# Reading a nanobody interface on a cyanobacterial HEPN protein

The surface covered by this nanobody (VHH) is mostly helical, with a short stretch of loop at one edge. It belongs to a HEPN domain-containing protein from Cyanobacteriota, possibly shown here as a single domain, and it mixes charged side chains with leucines and tyrosines.

Target sequence: MNCQQQNLMSKATESLEAAKLLRDNQYFDYSVSRAYYTMFYLAEAFLEGEAKTFSSHTAVISAFGRDFAKLGKVPREFHRFLIDAQSLRQTGDYGKFQAISAYQANQQIENATKFLTFARDYFKEF

Starting nanobody: DVQLVESGGGLVQPGGSLRLSCAASESKFSLYIMAWYRQGPGEQRELVAVILRNGDTTYADSVKGRFTISRDNAKNMVYLLMSNLRPEDTAVYYCNRLGKGPWGQGTQVTVSS

Every structure and binding outcome here comes from computation, not from experiment. Residues are numbered sequentially along each chain, without an antibody numbering scheme.

At the start, the binder's CDR2 loop meets the target's E14, E17, R34 and Y41. Framework residues lie against target Y27, Y30 and D93, while CDR3 reaches target L21 and L22. All changes are in the binder, and each variant is built on and compared with the baseline, the best design up to that point.

## T58→F

What happens when T58 in CDR2 becomes phenylalanine? Computed binding goes down sharply. The threonine rests against target Y30 and hydrogen-bonds to target R34. Phenylalanine is bulkier and lacks the hydroxyl, but the variant cannot be placed reliably, so the cause is uncertain.

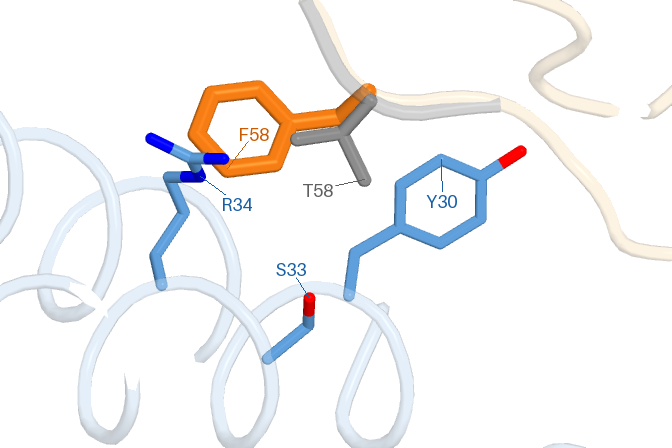
T58→F is overlaid on the baseline's pose near target Y30, S33 and R34, with the old side chain gray, the new one orange and target residues blue. Only one of the repeated predictions is pictured each time, with dashes for its possible hydrogen bonds; a bond that most other predictions lack is treated as absent in the text.

## D56→S

How does serine fare in place of D56, also in CDR2? It is predicted to be very harmful. Aspartate forms a salt bridge with target R34 and a hydrogen bond with target Y41. The shorter, neutral serine only grazes them, which suggests that the carboxylate matters.

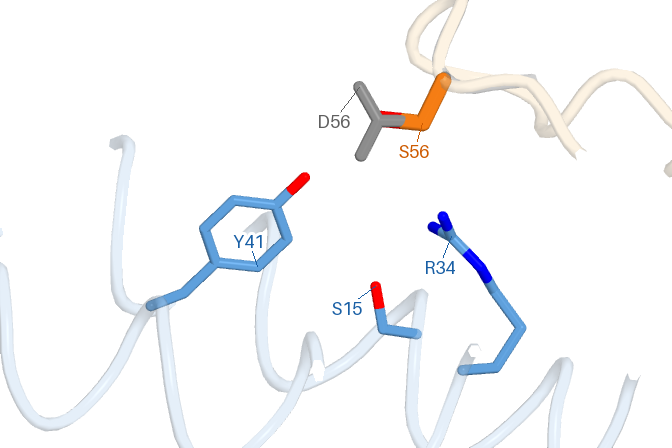
D56→S is shown with target S15, R34 and Y41.

## D56→R

What about arginine at the same position? This variant is predicted to bind far more weakly and has no dependable pose. Arginine removes the acid paired with target R34 and probably brings two positive charges together.

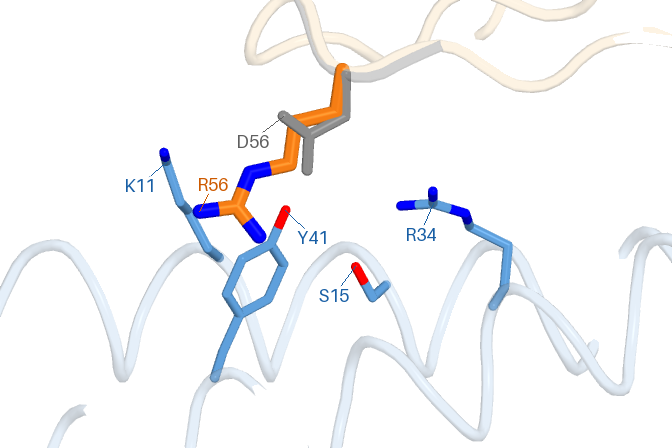
D56→R is overlaid on the baseline's pose near target K11, S15, R34 and Y41.

## L98→V

What follows from shortening L98 in CDR3 to valine? Computed binding goes up, and this variant becomes the baseline. Valine keeps leucine's contacts with target L21 and L22, and binder I33 in CDR1 now reaches L21 too. The smaller side chain may let the two surfaces settle together more closely.

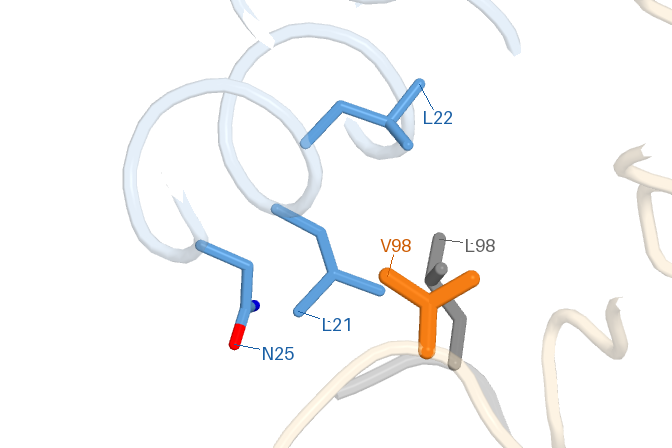
L98→V is shown with target L21, L22 and N25.

## V98→H

How does histidine compare with that valine? The change is predicted to be severely harmful. Valine offers a nonpolar surface to target L21 and L22, where a larger, polar ring is plausibly a poor match. No trustworthy pose is available to check that idea.

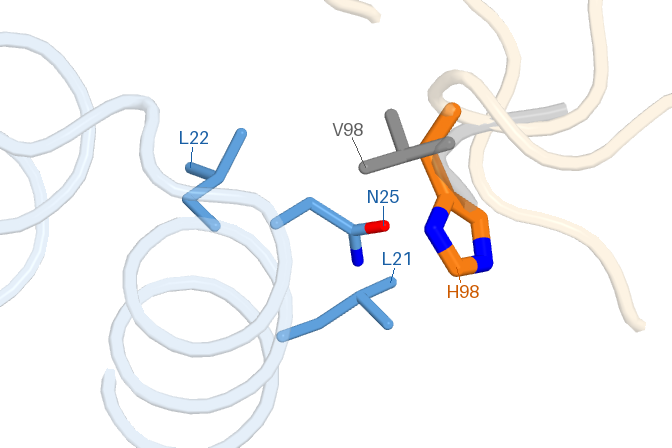
V98→H is overlaid on the baseline's pose near target L21, L22 and N25.

## T58→E

What does glutamate do at position 58? The variant is predicted to bind more tightly, so E58 joins V98 in the baseline. Glutamate keeps the contact with target Y30, replaces threonine's hydrogen bond to target R34 with a salt bridge and packing, and hydrogen-bonds to target S33. R34 now has two acidic partners, a likely source of the gain.

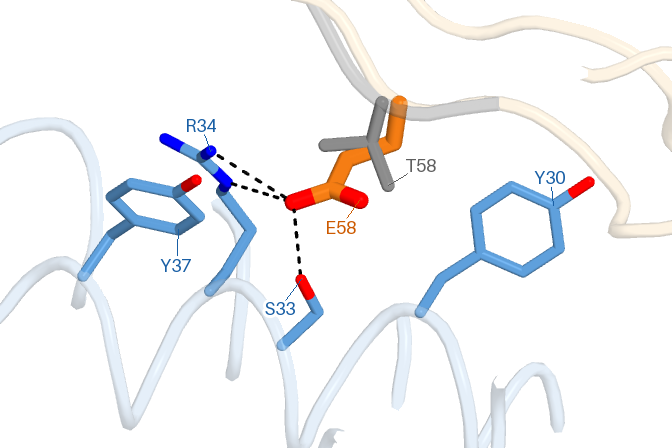
T58→E is shown with target Y30, S33, R34 and Y37.

## D56→T and E58→F

What if D56 becomes threonine while E58 becomes phenylalanine? Computed binding falls steeply, and the complex has no reliable arrangement. Both acids that pair with target R34 are gone, though this variant cannot divide the blame between them.

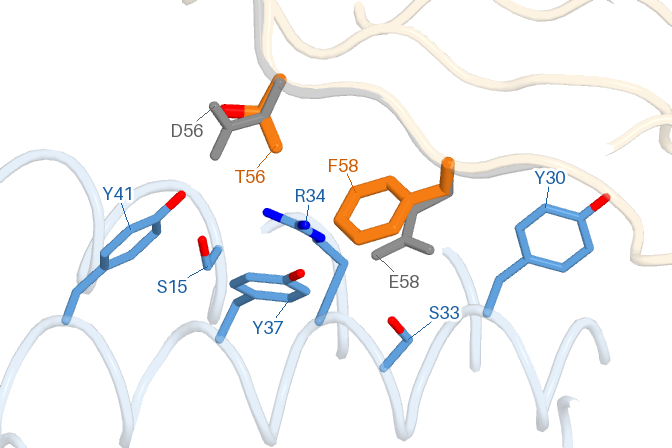
D56→T and E58→F are overlaid on the baseline's pose near target Y30, S33, R34 and Y41.

## G99→Y

What comes of replacing G99 in CDR3 with tyrosine? The design is predicted to bind more weakly. Either residue only brushes target N25, so the contacts do not explain the loss.

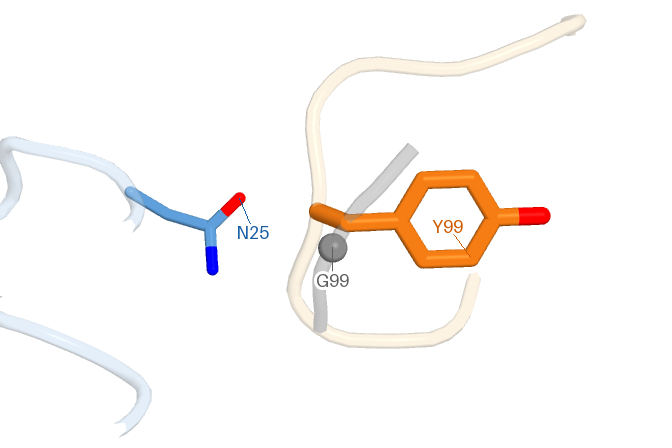
G99→Y is shown with target N25.

## N54→E and T57→Y

How do two CDR2 changes, N54→E and T57→Y, work together? The pair is predicted to be harmless but brings no gain, so the baseline stays. N54 lies against target E14 and hydrogen-bonds to it through both backbone and side chain. Glutamate keeps the packing and backbone bond and gains a hydrogen bond to target S10, but puts a negative charge beside E14. Position 57 has little contact with target R34 before or after.

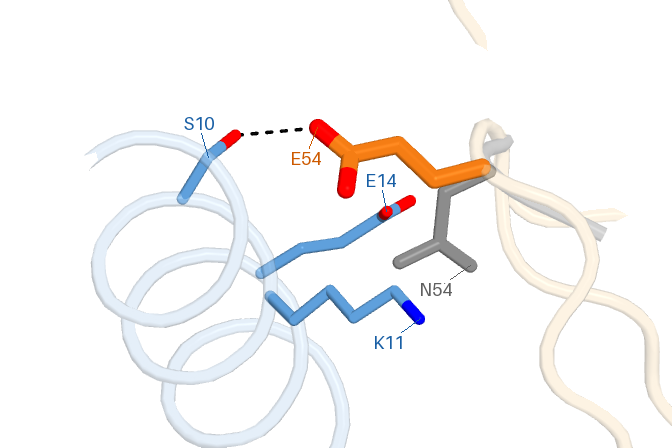
N54→E is shown with target S10, K11 and E14.

## N54→E

What does N54→E do alone? Computed binding again stays about level, and the change is not kept. The new hydrogen bond and packing with target S10 may offset the lost side-chain bond and the repulsion at target E14. The similar result suggests that T57→Y contributes little.

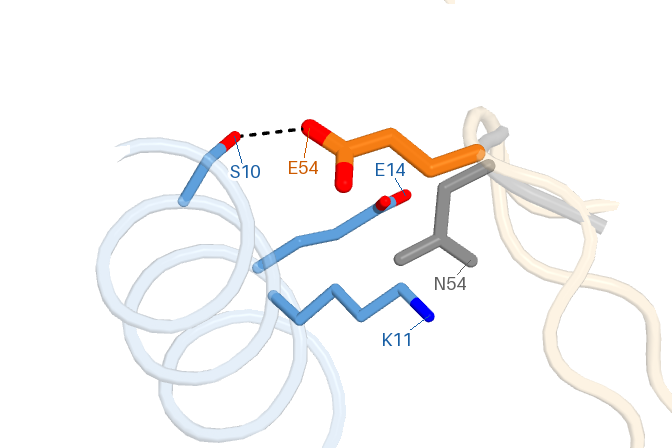
N54→E is shown beside target S10, K11 and E14.

## V98→F

How does phenylalanine fare at position 98? It is predicted to be very harmful. In this baseline valine sits mainly on target L21, whereas the ring also covers target L22, N25 and Y27. However, binder I33 loses L21, and framework residue L47 loses its backbone hydrogen bond to target Y30. Bulk here seems to disturb neighboring contacts, so touching more residues need not help.

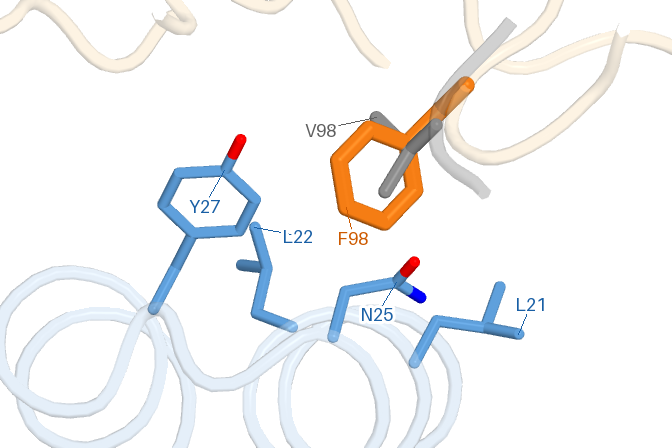
V98→F is shown with target L21, L22, N25 and Y27.

## D56→T

What is the effect of D56→T by itself? Computed binding drops a long way. Threonine makes only glancing contact with target K11, R34 and Y41, losing aspartate's salt bridge and hydrogen bond. Elsewhere, binder L52 loses R34, binder N54 loses its hydrogen bonds to target E14, and binder K64 approaches the similarly charged target R89. D56 appears to help position the surrounding loop.

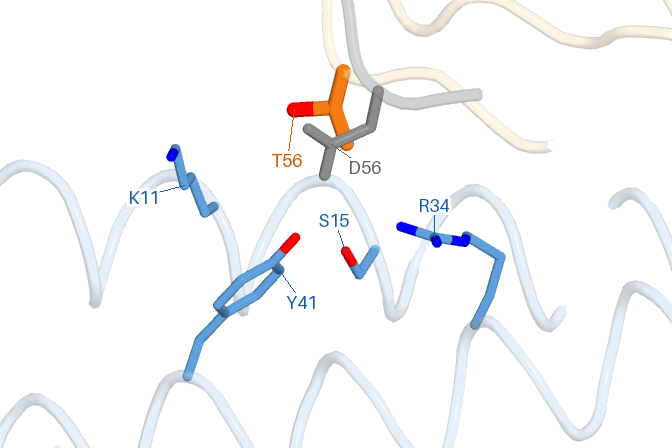
D56→T is shown with target K11, S15, R34 and Y41.

## V50→A and Y59→F

What happens when CDR2 takes both V50→A and Y59→F? The variant is predicted to bind more weakly. Alanine gives up valine's packing on target Y30, while position 59 hardly meets Y30 with either ring. Binder N54 also loses a hydrogen bond to target E14. The lost packing is a plausible cause, but neither change is tested alone.

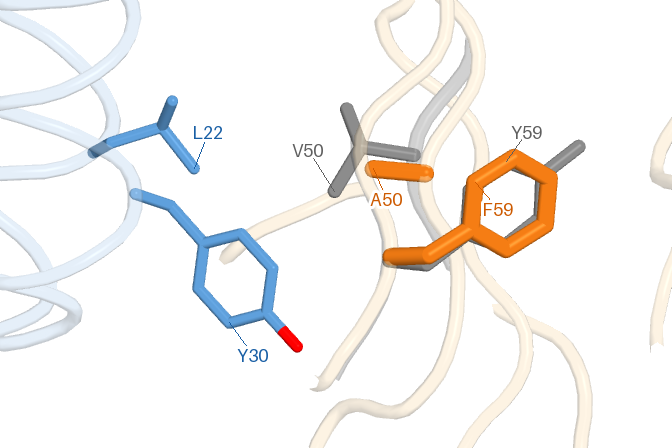
V50→A and Y59→F are shown with target L22 and Y30.

## N54→D and G99→T

How does the design respond to N54→D together with G99→T? The pair is predicted to be helpful, and both enter the baseline. D54 gives up asparagine's hydrogen bonds to target E14 and sits near that like charge, but forms a salt bridge with target K11, as binder D56 now does too. Where glycine merely skims target N25, T99 makes a backbone hydrogen bond to target Y27, and binder V98 gains contact with target L22 and N25. Either change, or both, could account for the gain.

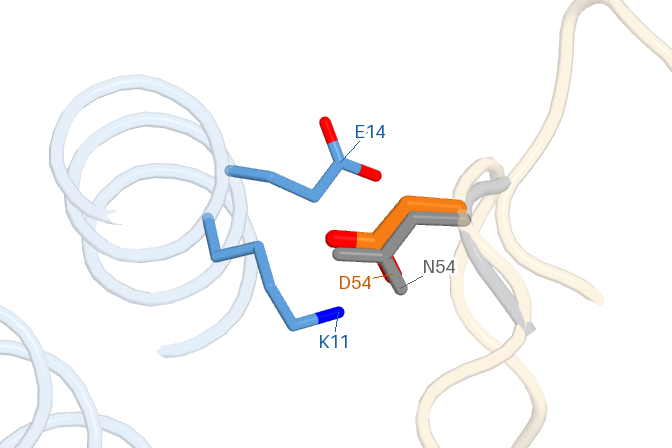
N54→D is shown with target K11 and E14.

## L52→F

What does phenylalanine do in place of L52 in CDR2? Computed binding goes down. Leucine lies against target E14, A18 and R34, and the ring trades E14 for target L22. Binder R53 loses its packing and backbone hydrogen bond with E14, and binder I33 loses target L21. The larger residue probably nudges its neighbors out of place.

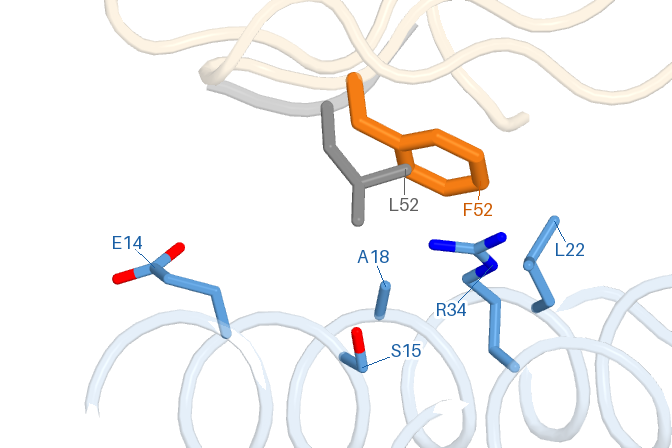
L52→F is shown with target E14, A18, L22 and R34.

## K100→V

What results from changing K100 in CDR3 to valine? Predicted binding is essentially unchanged, and the baseline keeps lysine. Lysine lightly touches target N25, Q26 and Y27, while valine rests on N25. This position seems to contribute little with either residue.

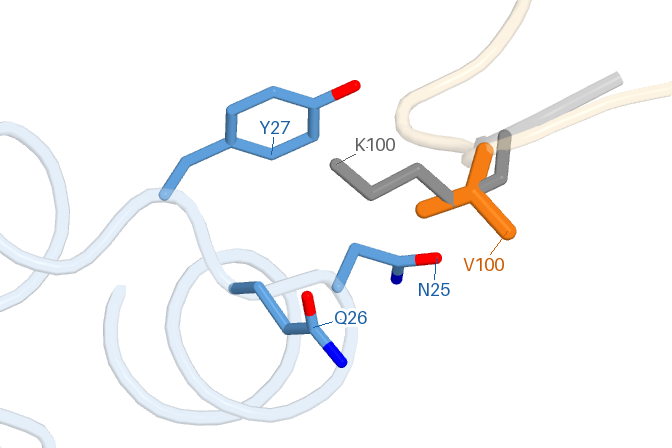
K100→V is shown with target N25, Q26 and Y27.

## D56→F

How does an aromatic ring fare at position 56? The variant is predicted to bind much more weakly. Phenylalanine lies against target R34 and Y37 but forfeits the salt bridges to target K11 and R34 and the hydrogen bond to target Y41. Binder D54 also loses K11, though it gains a backbone hydrogen bond to target E14. Packing appears to be a poor substitute for the charged network.

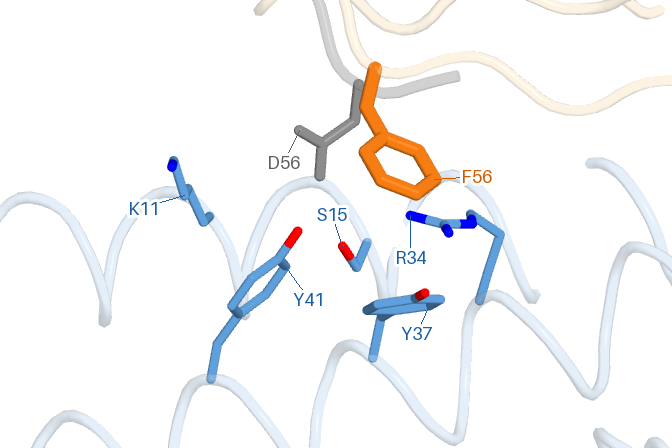
D56→F is shown with target K11, R34, Y37 and Y41.

## L52→F and D56→S

What happens when L52→F and D56→S are combined? The pair is predicted to be harmful. F52 again trades target E14 for L22, with the same losses at binder I33 and R53. Serine hydrogen-bonds to target R34 but lacks aspartate's salt bridges and its bond to target Y41. The drop is milder than for D56→S alone, but the baselines differ, so this does not show that F52 compensates.

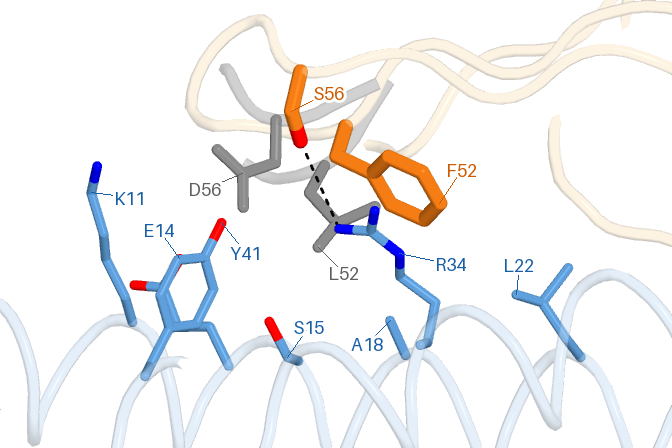
L52→F and D56→S are shown with target K11, E14, A18, L22, R34 and Y41.

## The resulting design

The best design carries N54→D, T58→E, L98→V and G99→T. It is predicted to bind far more tightly than the starting nanobody, with a confidently modelled interface.

Its sequence: DVQLVESGGGLVQPGGSLRLSCAASESKFSLYIMAWYRQGPGEQRELVAVILRDGDTEYADSVKGRFTISRDNAKNMVYLLMSNLRPEDTAVYYCNRVTKGPWGQGTQVTVSS

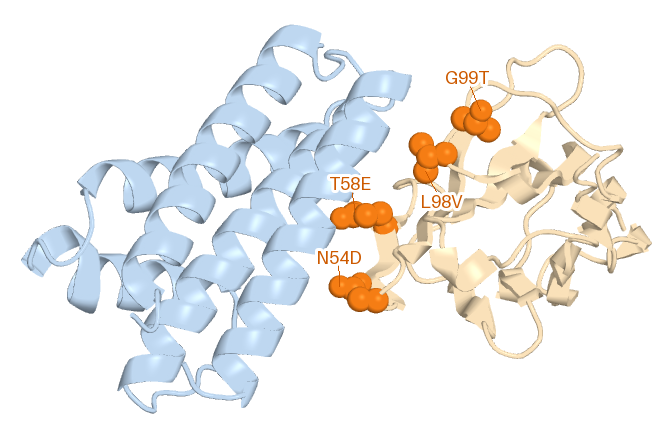
The whole final complex is shown with the target pale blue, the binder pale orange and the side chains that differ from the start as orange spheres.

## What this target wants from a binder

The predictions favor acidic side chains facing the target's K11 and R34. Binder D56 pairs with both and hydrogen-bonds to target Y41, and every replacement tried lowers computed binding. Binder E58 adds another salt bridge to R34. D54 and T99 are favored as a pair, with their separate contributions unknown.

The nonpolar contacts appear to suit moderately sized aliphatic residues: binder V98 on target L21 and L22, L52 on target A18, and probably V50 on target Y30. Binder I33, L47, R53 and K64 supply further contacts, though none is varied here. Positions 57 and 100 tolerate the changes tried.

The predictions argue against removing the charge at binder position 56, placing phenylalanine at 52, 58 or 98, and using histidine at 98 or tyrosine at 99. They favor side chains that match the local charge and leave their neighbors' contacts intact.